Recognition of an allophanate hydrolase C-terminal domain by a helical minibinder

A protein surface that mixes hydrocarbon with polar and charged groups sets a binder two tasks at once: to cover the nonpolar atoms closely, and to compensate any polar group it deprives of water. The site considered here, on a bacterial allophanate hydrolase C-terminal domain-containing protein, spreads such a mixture across helices, strands and loops. The binder has 78 residues and meets it with two helices.

The target sequence is: MYPRSVNTLVGPGHSDSLPAAIARTVPDVVRVAVVGAHLSGQPLNVELVSRGGVLVSETATAGAYRLFALDTVPAKPGLVRDVGGKEVEAEVWELPVAGFGDFVASLPAPMAIGSVELADGTWVSGFTCERHALEGAEDITAFGGWRAFLGRAE

The starting binder is: SKEEARELYVAIGLILNQMYGELYAEHREVVEKLKKGEGDEKALKKRLKELDAQIDALDEAHLAVLKAFLAIMAKLSQ

A model of the two together, with the target as the first chain:
Amino acid sequence: MYPRSVNTLVGPGHSDSLPAAIARTVPDVVRVAVVGAHLSGQPLNVELVSRGGVLVSETATAGAYRLFALDTVPAKPGLVRDVGGKEVEAEVWELPVAGFGDFVASLPAPMAIGSVELADGTWVSGFTCERHALEGAEDITAFGGWRAFLGRAE
Amino acid sequence: SKEEARELYVAIGLILNQMYGELYAEHREVVEKLKKGEGDEKALKKRLKELDAQIDALDEAHLAVLKAFLAIMAKLSQ
């Protein structure tokens, strides 16, 4: 197992190379917050599972986020930190470093990776979207989450 | 190598997550003091403006790091 934090001193005998020293402080797994098409039961969840992902928490974002319905196929939400935001239903998944890197490298526009604050105050990598994708998108924050939105009145 | 690029990206991402946490924690503290009328209002408003600018710069850095990672991975895939 790699060190538990980036502040942990790497073990004896590490090389003088800075990149190698940095790499030895990286944890074995990376946590990523998902709020849309990658949630359990959603069409792209397989992209996490196929890359070694394991669900570790069913939670919510901090009360500072808005959720938008993007006009994509498959349908996806855009998550944005903004005034008037609320808690948004989220899942936290852990992926091996290689799986996370491949996952990020495969993301289609307008999806992006940012930092997301969870309800417990911790910050993890999470899905955001490029700001232009929000133009004309329906604000669905009031539903509290993507799956609640998809299950709305019908 | 691809492995080194992935590990570096993850390491930078962890640092960025920590920096967001620190900036937003101070941001909340300053806002709360302003709401309660505690401290020097002018100094607190100035600090809030500085924090907003720092958060904006961090957003830009985060995107630049992502773009650099994607470019490196694309080149390594040829």

All structures and outcomes below are computed predictions, plausible but untested by experiment. Each mutant is compared with the reference, the best design up to that point, which is initially the starting binder.

1. Carrying Y24E, the modelled complex appears far less stable than the reference. Binder Y24, in helix 1, lies against target R81 and W123, both good partners for an aromatic ring. The mutant cannot be placed reliably on the target, so its contacts are unknown. Glutamate could in principle pair with the arginine, but that prospect apparently does not make up for the lost ring.

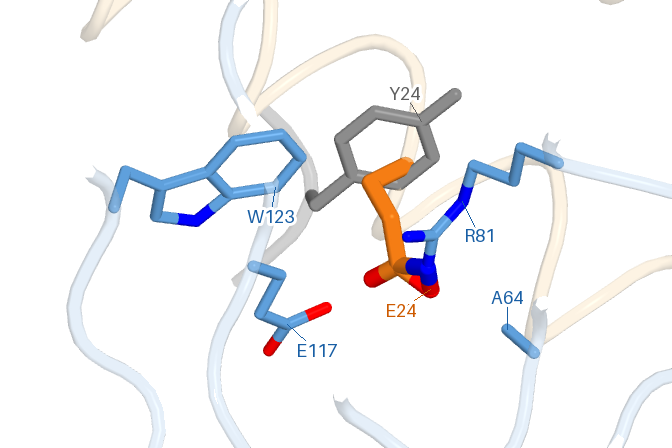
Y24E is shown near target R81, E117 and W123, with the old side chain gray, the new one orange and target residues blue. Dashes in these pictures mark polar contacts in a single prediction; the discussion ignores those that don't recur across predictions.

2. If E7D/Y24Q/F69Y is engineered into the binder, the target is predicted to find it a much looser partner. In the reference, binder E7 only grazes the target, Y24 meets target R81 and W123, and binder F69 covers target G101 and V104. No dependable arrangement emerges for the mutant. Losing one ring and burying a hydroxyl on another are both plausible costs, but they cannot be separated here.

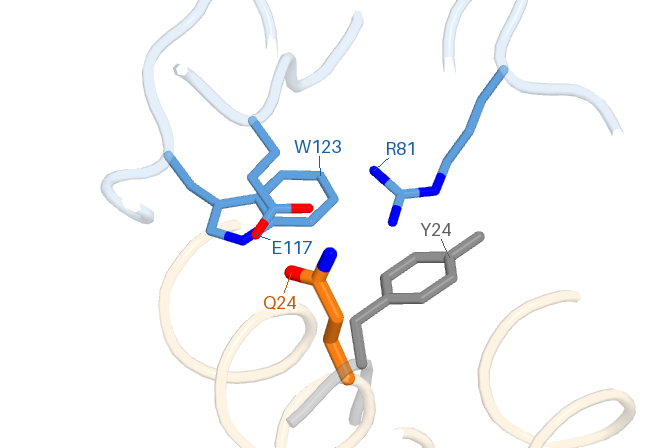
Y24Q is shown near target R81, E117 and W123, with the mutant superimposed on the earlier design's pose.

3. When H62W is introduced, the predicted complex is far weaker. Binder H62, in helix 2, rests on the target strand at G114 and S115, where small residues leave the backbone close to the surface. The mutant has no well-defined binding mode. A backbone cannot easily move aside, so the larger indole may simply lack room.

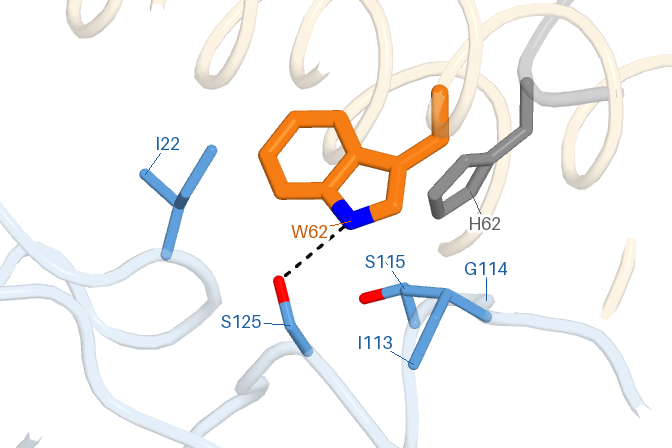
H62W is shown with target I113, G114, S115 and S125.

4. Versus the reference, the N17T/Y24W/L66I mutant is expected to be much the weaker binder. Binder N17 forms a hydrogen bond with target S115 and fits against target W123 and V124. Binder Y24 shares that tryptophan, while binder L66 contacts target A112. The mutant's placement is uncertain. Threonine may fall short of the serine, although either of the other changes in shape could also be responsible.

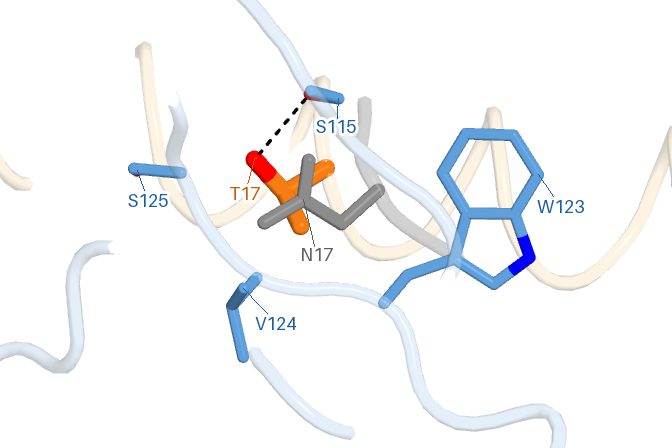
N17T is shown with target S115, W123, V124 and S125.

5. With N17D, the computed complex appears much less stable than the reference. Aspartate keeps the shape of the asparagine that bonds to target S115, yet no convincing bound structure results. It carries a charge and cannot donate a hydrogen bond, which suggests that the space beside target W123 and V124 suits a neutral amide.

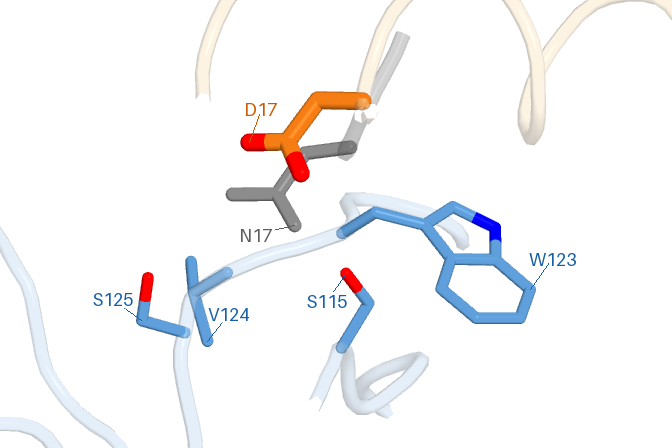
N17D is shown near target S115, W123 and V124, with the mutant overlaid on the earlier design's pose.

6. If the binder carries V10W, the target is expected to find it a far looser partner. Binder V10, in helix 1, occupies a hydrophobic patch formed by target V26, V30, V97 and F100. With tryptophan there, the model settles on no clear orientation. Both side chains are hydrophobic, so excess bulk is the likelier difficulty.

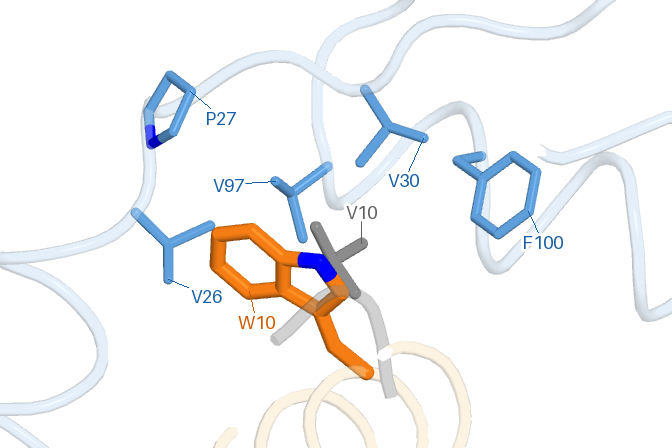
V10W is shown among target V26, P27, V30, V97 and F100.

7. When Y20L/G21P/M73R is introduced, the modelled complex is much weaker. Binder Y20 leans on target S115 and W123, whereas binder G21 and M73 only brush target W123 and D102, respectively. The new contacts cannot be assigned with confidence. Proline within helix 1 is a natural suspect because it interrupts backbone hydrogen bonding, but its effect is not isolated.

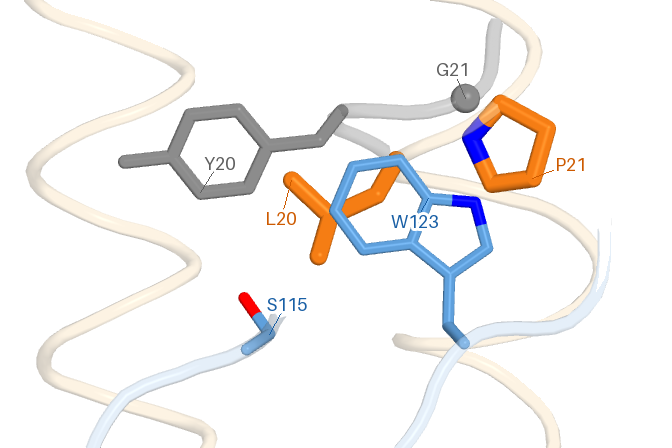
Y20L/G21P is shown with target S115 and W123.

8. Against the reference, the N17Q mutant is predicted to bind far more weakly. Glutamine preserves the amide that asparagine offers target S115 but extends it by a methylene group, and the mutant finds no reliable fit. Reach therefore seems to matter here as well as polarity.

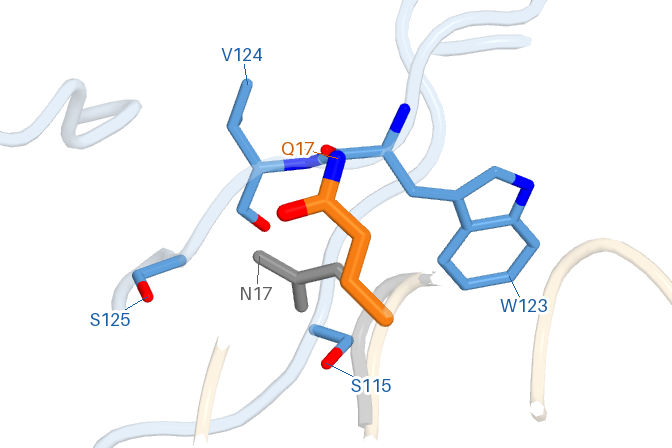
N17Q is shown near target S115, W123 and V124, with the mutant placed in the earlier design's pose.

9. Carrying L63Y, the modelled complex appears more stable than the reference. Binder L63, in helix 2, has no persistent contact with the target, while tyrosine just reaches target E130 in a loop. A longer side chain with a polar tip may suit this acidic edge, though so light a contact explains little. L63Y is carried forward.

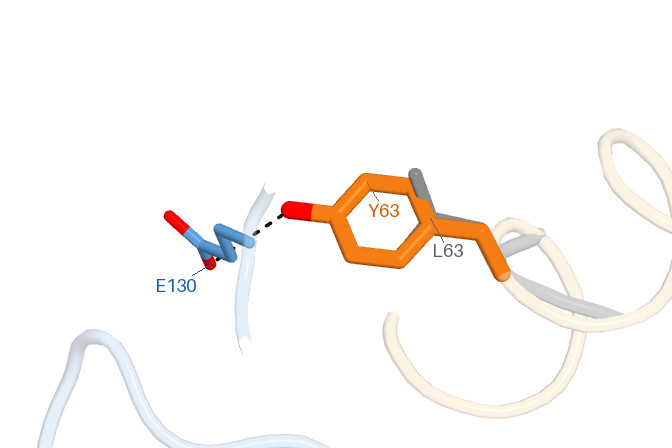
L63Y is shown with target E130.

10. If N17M is built into this reference, the target is predicted to find it a much looser partner. Methionine could offer nonpolar surface to target W123 and V124, but it is a poor replacement in the hydrogen bond to target S115, and the bound geometry is unresolved. Together with the aspartate and glutamine mutants, this points to a need for a short, neutral amide.

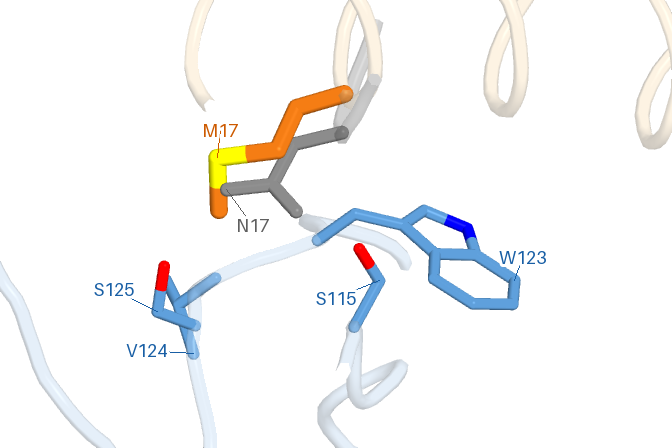
N17M is shown near target S115, W123 and V124, with the mutant superimposed on the earlier design's pose.

11. When R6A is introduced, the predicted complex is tighter. Binder R6, early in helix 1, lies over target A98 and G101 and forms a salt bridge with target D102. Alanine gives these up and settles against target V97. The ion pair may not repay the cost of desolvating and immobilizing arginine, and alanine also favors a helix. R6A joins L63Y in the reference.

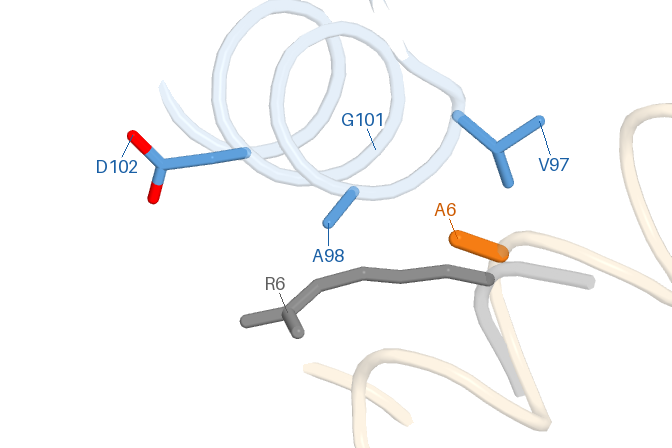
R6A is shown with target V97, A98, G101 and D102.

12. Versus the reference, the E7R/R28K/L66P mutant is expected to be by far the weaker binder. Binder E7 now rests on target V26 and V97; arginine there contacts target A23 and V97, bonds to the backbone of target V26 and pairs with target D28. Lysine at binder position 28 keeps the salt bridge to target E117. However, proline gives up the contact of binder L66 with target A112, and binder L14 leaves target P27. Distortion of helix 2 by proline may outweigh the added polar contacts.

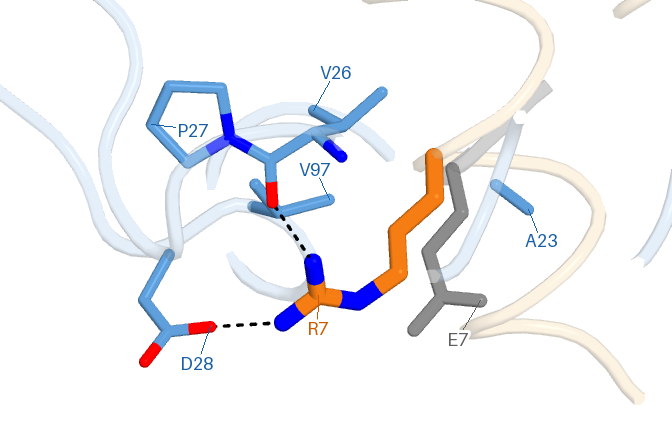
E7R is shown with target A23, V26, D28 and V97.

13. Carrying V10L/Y20I/L70I, the computed complex appears about as stable as the reference. Leucine at binder position 10 stays in the hydrophobic patch but loses target F100. Binder I20 keeps target W123 without S115, and binder I70 draws back from target V104 and A105. Gains elsewhere, including a hydrogen bond from binder N17 to target S125, may compensate. These hydrophobic replacements seem tolerable as a set, but they are not retained.

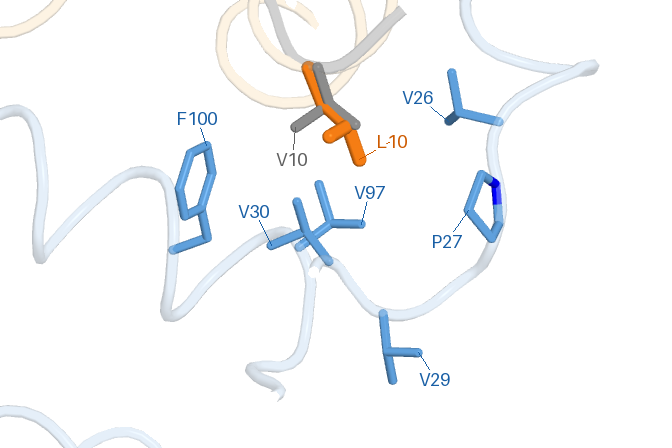
V10L is shown among target V26, P27, V30, V97 and F100.

14. If E7K/Y20R/M73L is engineered into the binder, the target is expected to find it a far looser partner. Binder K7 gains a salt bridge to target D28, and binder R20 keeps the tyrosine's neighbors while adding a hydrogen bond to target S115. Binder L73 only skims target A105, on which methionine rests. Meanwhile, binder Y9, N17 and H62 lose their packing against target V104, V124 and G114, respectively. The new polar bonds seem insufficient to offset a poorer overall fit, though no single edit can be blamed.

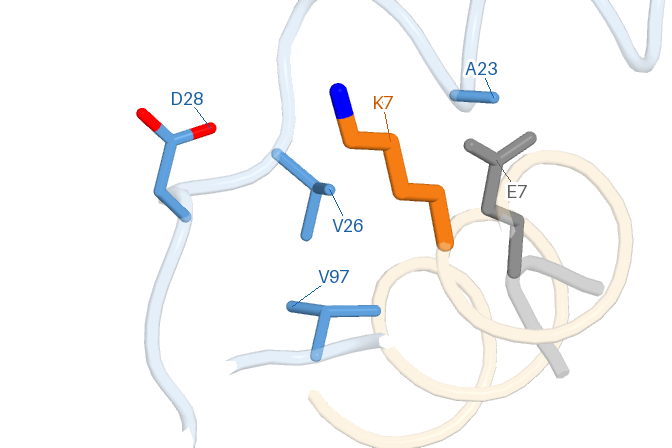
E7K is shown with target A23, V26, D28 and V97.

15. When L66F is introduced, the modelled complex is tighter. Leucine at this helix 2 position contacts target A112, whereas phenylalanine spans target V104, A112 and I113. The ring probably covers nonpolar surface that leucine leaves open. Nearby, binder Y63 closes onto target A112 and E130, and binder K67 forms a salt bridge with that glutamate. L66F is carried forward.

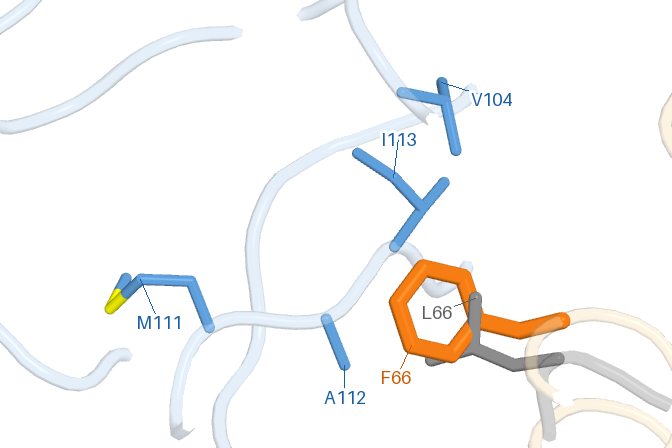
L66F is shown with target V104, M111, A112 and I113.

16. Versus the reference, the E3L/A6T/L8M mutant is predicted to be the stronger binder. Binder L3 lies against target A98, which glutamate scarcely reaches. Binder T6 keeps target V97 and adds G101, while binder M8 makes a new, faint contact with target I22. Binder V10 and Y63 lose target V97 and A112, respectively. Better coverage of the target helix is a reasonable explanation, but the credit belongs to the set, and all three edits enter the reference.

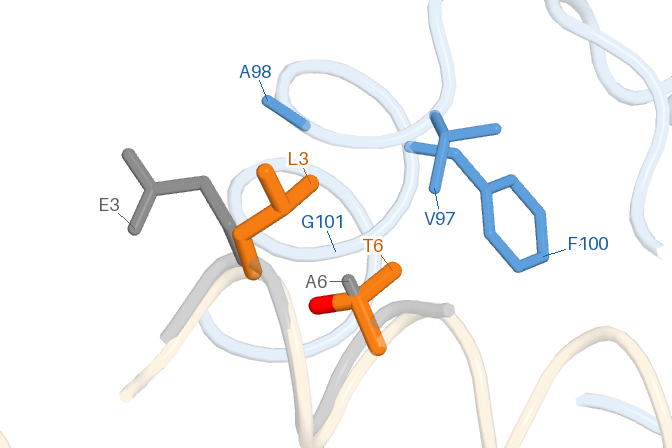
E3L/A6T is shown with target V97, A98, F100 and G101.

17. Carrying M73A, the modelled complex appears about as stable as the reference. Binder M73, late in helix 2, rests on target A105, which alanine hardly reaches. Elsewhere, binder K2 pairs with target D102 and binder Y63 regains target A112. Either the methionine contributes little or these gains balance its loss. The reference is unchanged.

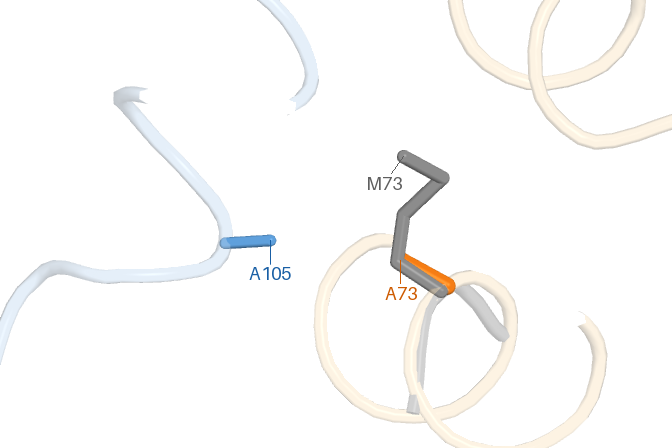
M73A is shown near target A105, with the previous binder overlaid on the new pose.

The best design is mutant 16, which differs from the start by E3L/R6T/L8M/L63Y/L66F. It is predicted to bind far better than the starting binder, and its interface is modelled with confidence.

Its sequence is: SKLEATEMYVAIGLILNQMYGELYAEHREVVEKLKKGEGDEKALKKRLKELDAQIDALDEAHYAVFKAFLAIMAKLSQ

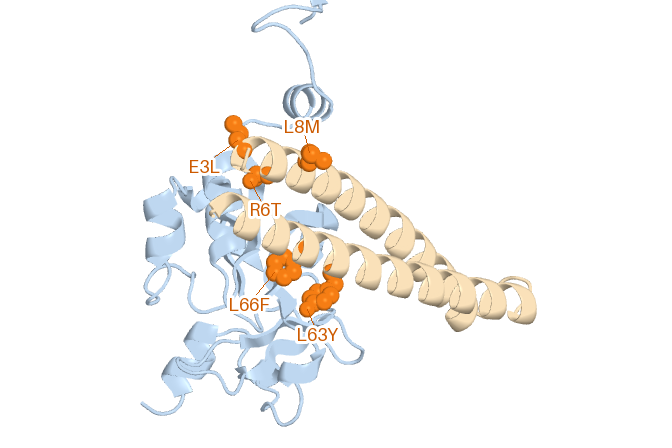
The whole final complex is shown with the target pale blue, the binder pale orange and the side chains of E3L/R6T/L8M/L63Y/L66F as orange spheres.

Against the target's strands, the predictions favor closely matched side chains: asparagine at binder position 17 to bond with target S115, tyrosine at binder position 24 against target R81 and W123, and histidine at binder position 62 over target G114 and S115. The hydrophobic patch around target V30 suits a modest aliphatic residue at binder position 10.

On helix 2, they favor phenylalanine at position 66, covering target V104, A112 and I113, and tyrosine at binder position 63 beside target E130. Early in helix 1, they favor a small, uncharged residue at position 6, with threonine doing well in combination with binder L3 and M8. Binder position 73 tolerates alanine, and positions 20 and 70 accept isoleucine in the combination examined.

The predictions argue against replacing binder N17, even conservatively, and against glutamate at binder position 24 or tryptophan at 10 or 62. Prolines within the helices and a positive charge at binder position 7 also warrant caution, although they occur only alongside other edits. On this surface, well-fitted packing appears a better guide to predicted affinity than added salt bridges.